Binder design against 7,8-dihydroneopterin aldolase

The target is 7,8-dihydroneopterin aldolase from Bacteroidales.

Target sequence: MKTEIVINDMEFFAYHGFYPVEQKVGCRYTVDLTMRLKTDALESDRLSDTLNYEEVYRAVREEMEKPSKLIEHVAKRILERLRGDFPIIEGMTLQLYKHNPPLGGQVGKVSVRLTD
Starting binder, a minibinder: SKFERKFELAEKLLEIAKKDPKKFKKSFEKLFKEVKDKSPEDRHQAFLNFFKQYGKEHGVDIKDDDEAEYVIQYLVKYLIEDLDQ

The predicted pose of the binder on its target:
Amino acid sequence: MKTEIVINDMEFFAYHGFYPVEQKVGCRYTVDLTMRLKTDALESDRLSDTLNYEEVYRAVREEMEKPSKLIEHVAKRILERLRGDFPIIEGMTLQLYKHNPPLGGQVGKVSVRLTD
Amino acid sequence: SKFERKFELAEKLLEIAKKDPKKFKKSFEKLFKEVKDKSPEDRHQAFLNFFKQYGKEHGVDIKDDDEAEYVIQYLVKYLIEDLDQ
Repeated sequence: MKTEIVINDMEFFAYHGFYPVEQKVGCRYTVDLTMRLKTDALESDRLSDTLNYEEVYRAVREEMEKPSKLIEHVAKRILERLRGDFPIIEGMTLQLYKHNPPLGGQVGKVSVRLTD
Repeated sequence: SKFERKFELAEKLLEIAKKDPKKFKKSFEKLFKEVKDKSPEDRHQAFLNFFKQYGKEHGVDIKDDDEAEYVIQYLVKYLIEDLDQ
């Protein structure tokens, strides 16, 4: 049996964007993350034997605090950080949403999805 | 087609800004200069308050932060493309 751990609706106010005005005003973002673990199942009832969700959230937050021009680059940076920090992760799906994107139309969100 | 309330508010304010685009751009840049050294949270709140007040002054009722955030992002598109030359 494969274990997946899901952290949804991680909300951030961050300053990504290609244009300088985007990085000045900031924007609301949401991150959804699914992590597939190398273990088939949890063998014990101990937190030390599984993924630390607080540390994962902190890593995501730290990367979101570093402005980038493209949200695709931010998403890739988060994925690479989590791979490096948490070797127990066999694979993951990350979706980064930008709320109210400045596309000039009735668009609530735009997102990038990375599957590893 | 249906219009979301947030879109309707943003369209009204964009039309108002277009009446004197250099004045709008100057007001926005003045605000940014006044708050650039504040914390990110204080700067964000200042932008929210500015657009809520701008709406109030022109008969556009922005009820909450979610609506204000949408309005800000919508008008950012216009600022990127430079307001009237």

Everything said here about structure or binding is computed; nothing has been measured.

1. We begin with the starting design as the parent, and two replacements in binder helix 4: E69->Q and Y74->Q. Predicted affinity after this pair stands about level with that of the parent. In the parent, E69 forms a salt bridge with target R28, and Y74 rests against target G104. Afterwards Q69 hydrogen-bonds to target N100 instead, while the Q74 side chain hydrogen-bonds to the backbone of target P101 and G104. Glutamine has no charge to offer R28, but the new polar contacts may make up for that. The parent stays as it was.

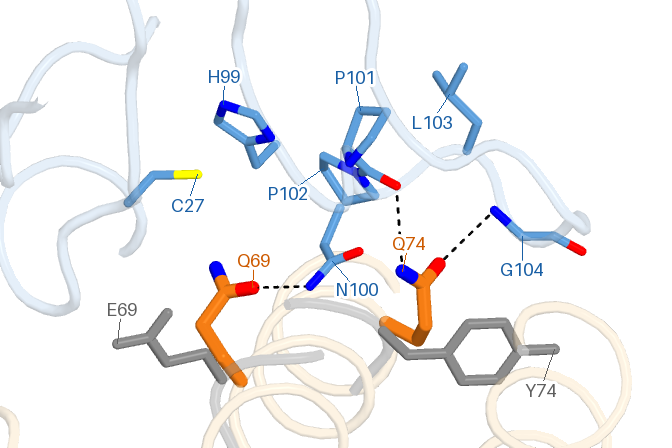
Y74->Q and E69->Q beside target residues C27, H99, N100, P101, P102, L103 and G104, with old side chains gray, new ones orange and the target blue. Only one of the repeated predictions is pictured each time, with dashes for its possible hydrogen bonds; some don't hold up in repeat predictions, and the text doesn't count them.

2. Next comes I80->A, near the end of helix 4. The predicted consequence is preserved binding, about equal to the parent's. I80 packs against target Y19, V21 and E22; the much smaller A80 keeps only Y19. Nearby, binder V76 picks up a contact with E22. The likely reading is that the bulk of isoleucine is not essential here. The replacement is not carried forward.

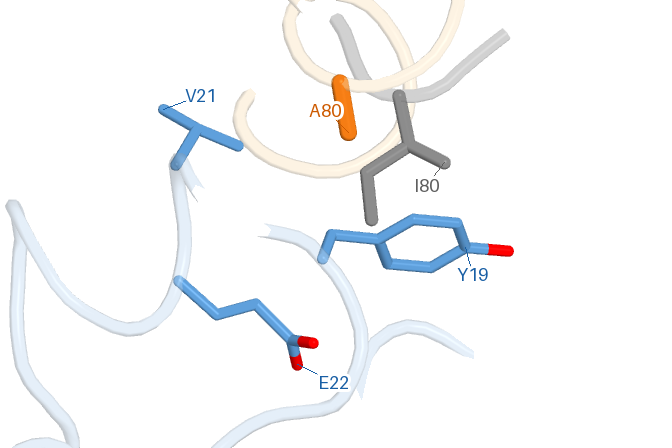
I80->A beside target residues Y19, V21 and E22.

3. We move to helix 2, with F32->Q. The variant's predicted binding to the target roughly parallels the parent's. F32 lies against target K24, and Q32 only grazes that lysine. Meanwhile the side chain of binder R43 gains a hydrogen bond to the backbone of K24. Losing an aromatic ring costs little here, perhaps because this position touches a single charged residue rather than a greasy pocket. The parent is unchanged.

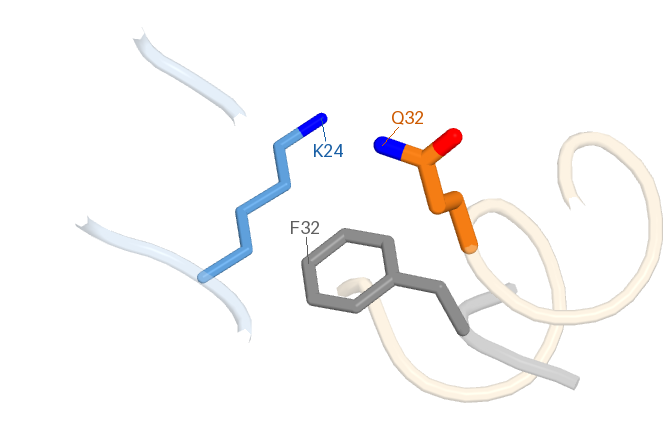
F32->Q beside target residue K24.

4. Back in helix 4, the replacement is I72->L. The predicted binding call against the target is no change, or very nearly none. Both I72 and L72 pack on target V25, which fits two hydrophobic side chains of the same size. Elsewhere, the model loses the contact between binder R43 and target Y15, and the salt bridge between binder E69 and target R28. The contacts do not explain why those losses leave the prediction level. The parent remains the starting design.

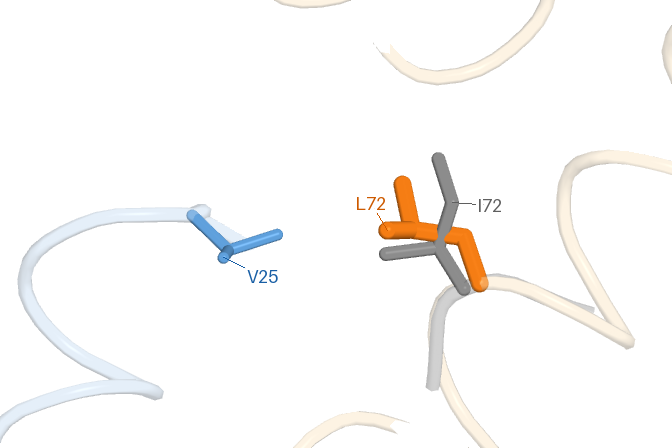
I72->L beside target residue V25.

5. This step makes two replacements one turn apart in helix 4: Q73->N and K77->M. Predicted affinity after them stands about level with that of the parent. Q73 reaches the backbone of target G26 with a hydrogen bond and packs on C27 and N100. N73, one carbon shorter, makes only light contact with that neighborhood. K77 sits on target G104, whereas M77 shifts to L103, a natural partner for a hydrophobic side chain. That may offset the weaker hold at 73, but the pair cannot be separated here. Neither replacement is kept.

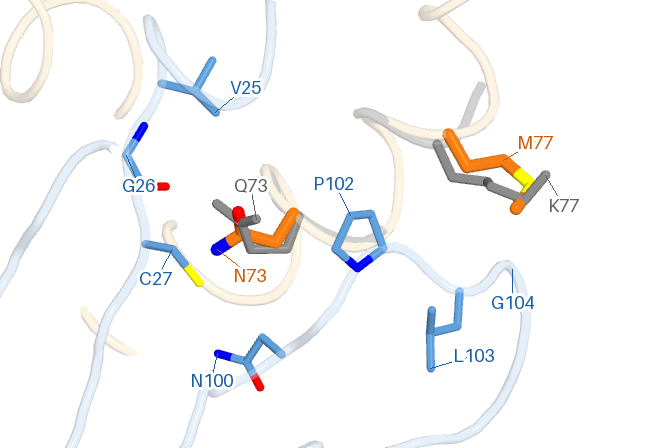
Q73->N and K77->M beside target residues V25, G26, C27, N100, P102, L103 and G104.

6. In helix 1 we try F7->L. The predicted consequence is binding preserved at about the parent's level. F7 packs on target G105 and Q106, and L7 merely brushes Q106. Leucine is smaller and has no ring, but it is still hydrophobic, which may be enough at this position. The parent carries on unaltered.

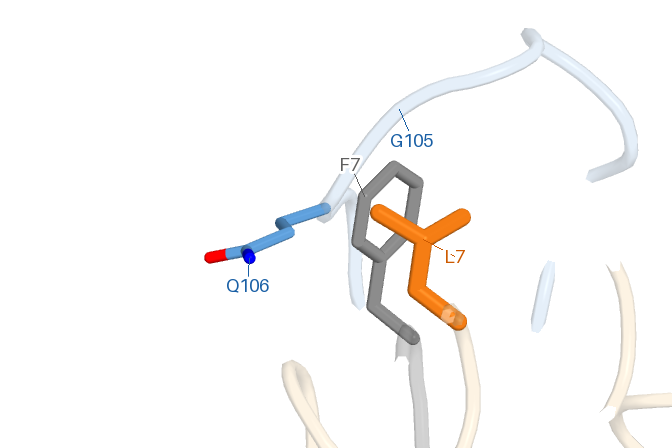
F7->L beside target residues G105 and Q106.

7. Now two replacements together: H44->W in helix 3, and I80->A, seen already in step 2. The double variant's predicted binding outperforms the parent's by a wide margin. H44 packs on target F13; W44 keeps F13 and adds V25. A80 again keeps only Y19. Binder E4 and F7 gain contacts with target Q106 and G104, and K6 gains a hydrogen bond to N100, while P40 and R43 let go of Y15. Since I80->A alone changed little, the larger aromatic ring at 44 is the likelier source, though the two may depend on each other. Both replacements are carried forward, and this design becomes the parent.

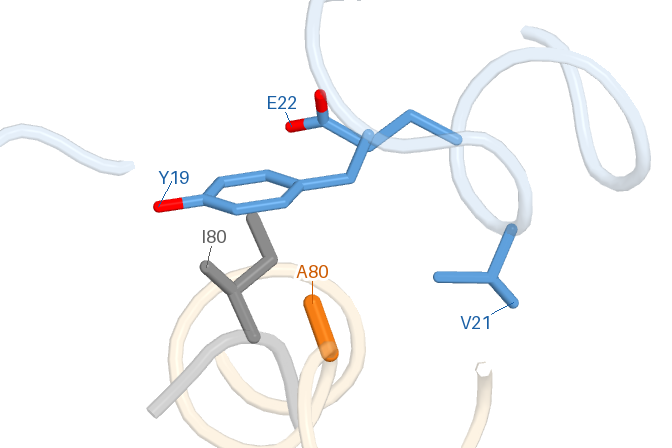
I80->A beside target residues Y19, V21 and E22.

8. On the new parent, the replacements are F32->W in helix 2 and E69->L in helix 4. The predicted binding call against the target is a loss, and a large one. W32 stays on target K24 but drops V21. E69 forms a salt bridge with target R28 and a hydrogen bond to N100; L69 packs on F13 and R28 with neither. Binder R43, Y70 and Q73 also lose hydrogen bonds, though Q73 finds a new one to the backbone of G26. Leucine cannot answer the charge on R28, a plausible part of the cost, but the tryptophan may share the blame. Both are dropped.

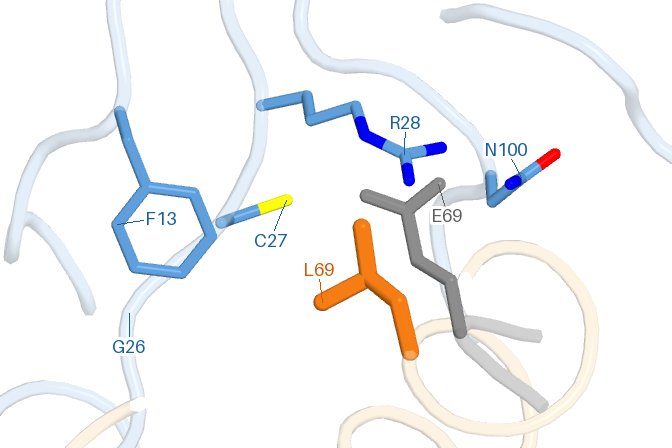
E69->L beside target residues F13, G26, C27, R28 and N100.

9. This step pairs W44->Y in helix 3 with K77->W in helix 4. Predicted affinity afterwards stands about level with that of the parent. Y44 keeps target F13 but lets go of V25. K77 packs on P102 and hydrogen-bonds to its backbone; W77 trades that hydrogen bond for packing on Y19, E22 and P102. Binder K6 and D66 lose polar contacts with the target, while Q73 gains some. Tyrosine is still a large aromatic, so it may do much of tryptophan's work at 44, unless W77 is compensating. The parent keeps W44 and K77.

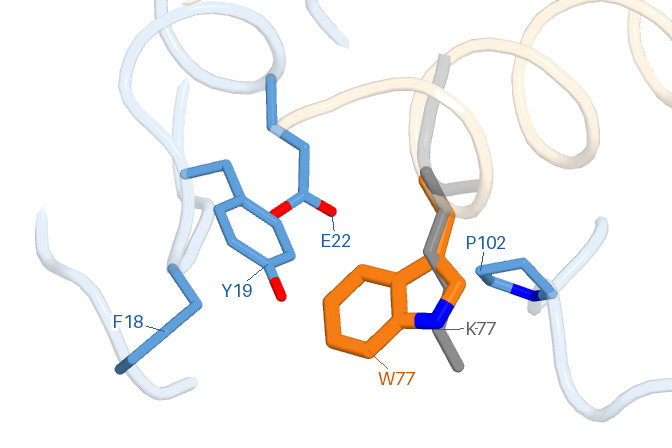
K77->W beside target residues F18, Y19, E22 and P102.

10. W44->Y returns, this time with F7->S in helix 1. The predicted consequence is strongly weakened binding relative to the parent. F7 packs on target G104, G105 and Q106; S7 has only a hydrogen bond to Q106. Y44, by contrast, touches F13, V25, G26 and C27. Binder E4, K6 and D66 all lose contacts as well. Because W44->Y was tolerated in step 9, suspicion falls on the small, polar serine, though K77->W was present there and is absent here. Neither replacement is kept.

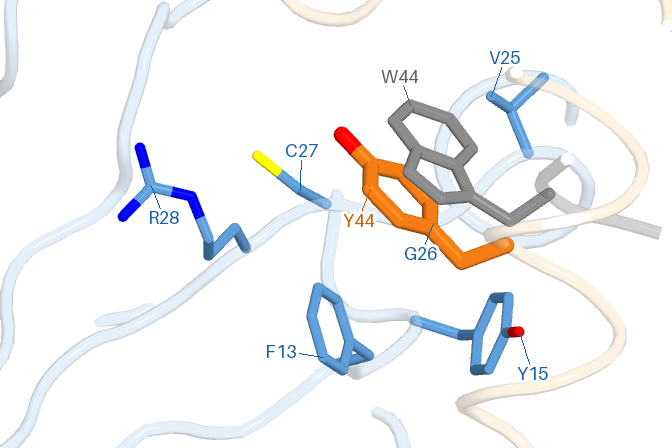
W44->Y beside target residues F13, Y15, V25, G26, C27 and R28.

11. Here we have R43->Q in helix 3 and E69->H in helix 4. The double variant's predicted binding falls far short of the parent's. R43 hydrogen-bonds to target Y15, while Q43 finds no lasting partner. H69 keeps the hydrogen bond to N100 and packs on C27 and R28, but the salt bridge with R28 is gone. Histidine carries no negative charge to pair with that arginine, which probably hurts. How much comes from position 43 cannot be told. The parent stands.

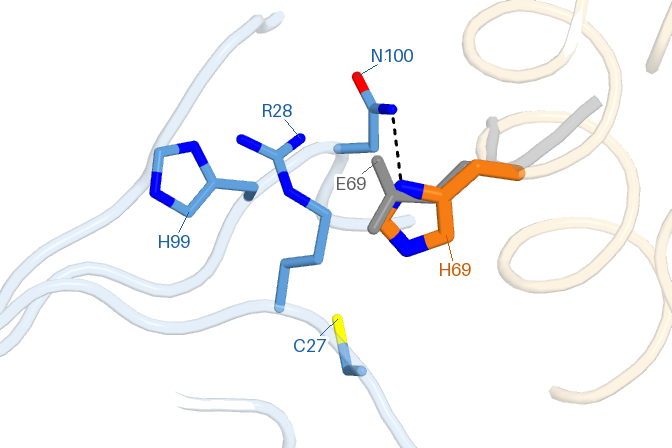
E69->H beside target residues C27, R28, H99 and N100.

12. This step works at the two ends of the binder, with F3->L and D84->N. The predicted binding call is a loss, again a large one. F3 packs on target Q106 and G108; L3 holds Q106 and swaps G108 for V107. D84 packs on P20 and V21 and hydrogen-bonds to the backbone of V21, whereas N84 has no stable contact. Binder E4, K6 and F7 lose contacts too. The clearer local loss is at 84, but the pair was only tried together, so the cause remains open. Both are discarded.

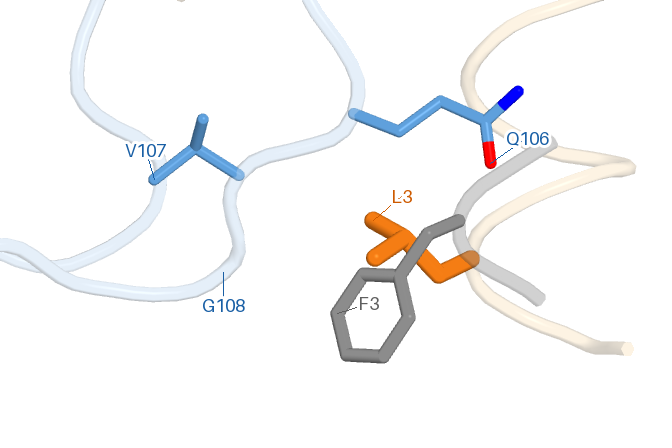
F3->L beside target residues Q106, V107 and G108.

13. Q73->N comes back, now alone and on the parent with W44 and A80. Predicted affinity after it stands plainly above that of the parent. Q73 packs on target C27 and P102 and hydrogen-bonds to the backbone of H99. N73 keeps P102 and hydrogen-bonds to the backbone of both H99 and N100. Binder K6 gains contacts with Q106, including a hydrogen bond from its backbone, while F3 and E4 lose theirs. Asparagine keeps the amide on a shorter side chain, which may suit this spot better. N73 is carried forward, and the parent now holds W44, N73 and A80.

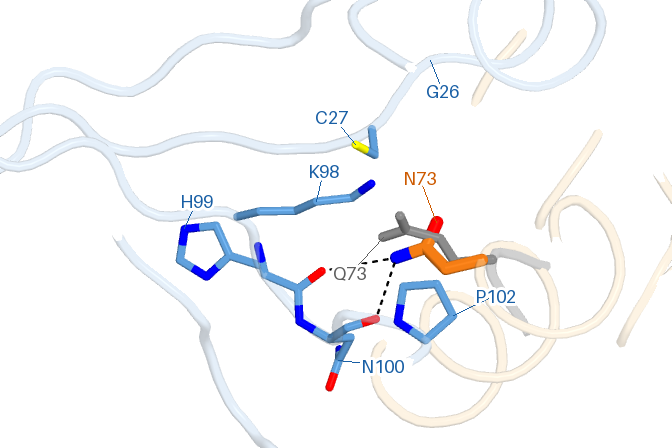
Q73->N beside target residues G26, C27, K98, H99, N100 and P102.

14. Right beside it, the replacement is Y74->N. The predicted consequence is binding far weaker than the parent's. Y74 packs on target P102, and N74 still touches that proline. Binder K6 loses its contacts with Q106 and L83 loses V21, while S1 and F3 gain contacts near Q106. Asparagine is small and polar, so it probably covers the proline less well than an aromatic ring does. With only one replacement, the loss belongs to it. Y74 stays.

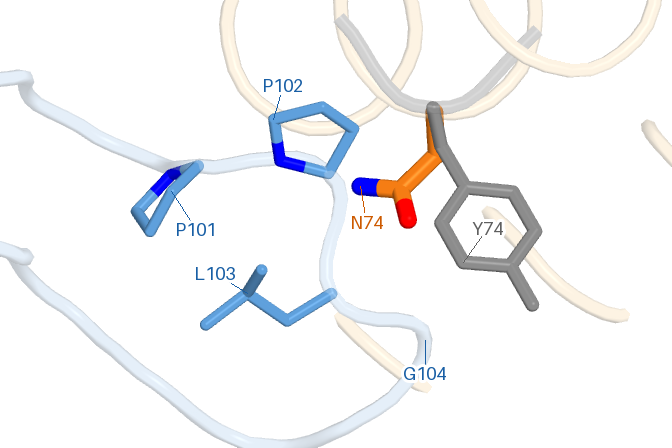
Y74->N beside target residues P101, P102, L103 and G104.

15. Y74->N appears again, joined by E41->K in helix 3. The double variant's predicted binding underperforms the parent's by a wide margin. Position 41 has no stable target contact before or after, despite its reversed charge. N74 packs on P102 and this time hydrogen-bonds to the backbone of G104, yet the prediction is still poor. The result agrees with step 14: a polar contact does not seem to replace the tyrosine ring. Neither replacement is adopted.

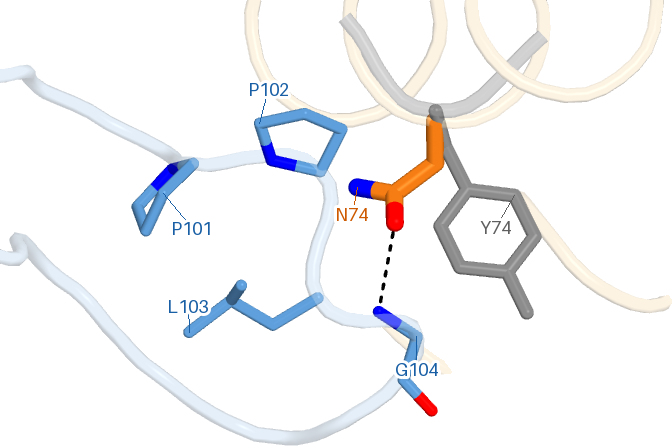
Y74->N beside target residues P101, P102, L103 and G104.

16. Last, F32->Y in helix 2. The predicted binding call against the target is no change, to within a small difference. F32 and Y32 both pack on target K24, and binder R43 adds a contact with Y15. The two side chains are aromatic and close in size, so a similar result is unsurprising. The parent is not replaced.

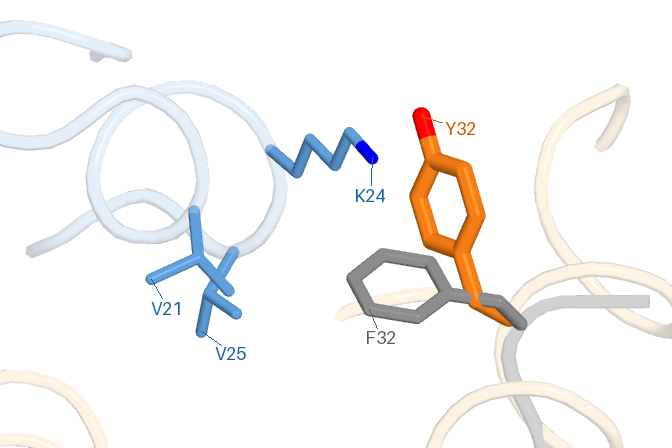
F32->Y beside target residues V21, K24 and V25.

The best design is therefore the one from step 13, which differs from the start by H44->W, Q73->N and I80->A. Its binding is predicted to be far stronger than the starting design's.

Final binder: SKFERKFELAEKLLEIAKKDPKKFKKSFEKLFKEVKDKSPEDRWQAFLNFFKQYGKEHGVDIKDDDEAEYVINYLVKYLAEDLDQ

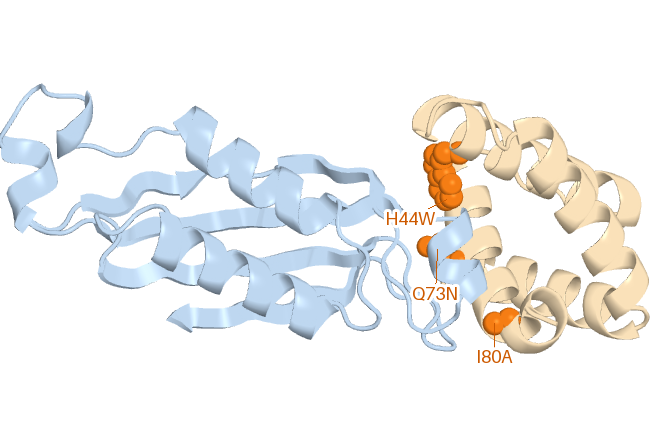
The whole final complex, with the target pale blue, the binder pale orange, and the side chains that differ from the start as orange spheres.

So what does this target want from a binder, as far as the predictions favor anything? At 44, facing target F13, they favor a large aromatic: tryptophan arrives with the big gain, and tyrosine holds level in one pairing. At 73, near H99, N100 and P102, a short amide does best in the final setting, though it brought no gain on the starting design alongside K77->M. At 74, against P102, keep the tyrosine; asparagine fails alone and in company, while glutamine passed only on the starting design, alongside E69->Q.

At 69, near R28 and N100, an acid looks the safest choice. Leucine and histidine both appear in large losses, but always with a partner, and glutamine was tolerated early on. At 7, stay hydrophobic: leucine holds level on the starting design, while serine sits in a poor pair. Keep R43, F3 and D84 as a precaution, since their replacements were tested only in losing pairs.

Other places are more forgiving. Position 80 accepts alanine, 72 accepts leucine, and 32 accepts glutamine or tyrosine, with tryptophan there unresolved. Position 77 tolerates methionine or tryptophan in the pairs tried. What to avoid, then, is trading the ring at 74 for a small polar group, and, with less certainty, giving up the hydrophobic side chain at 7 or the negative charge facing R28.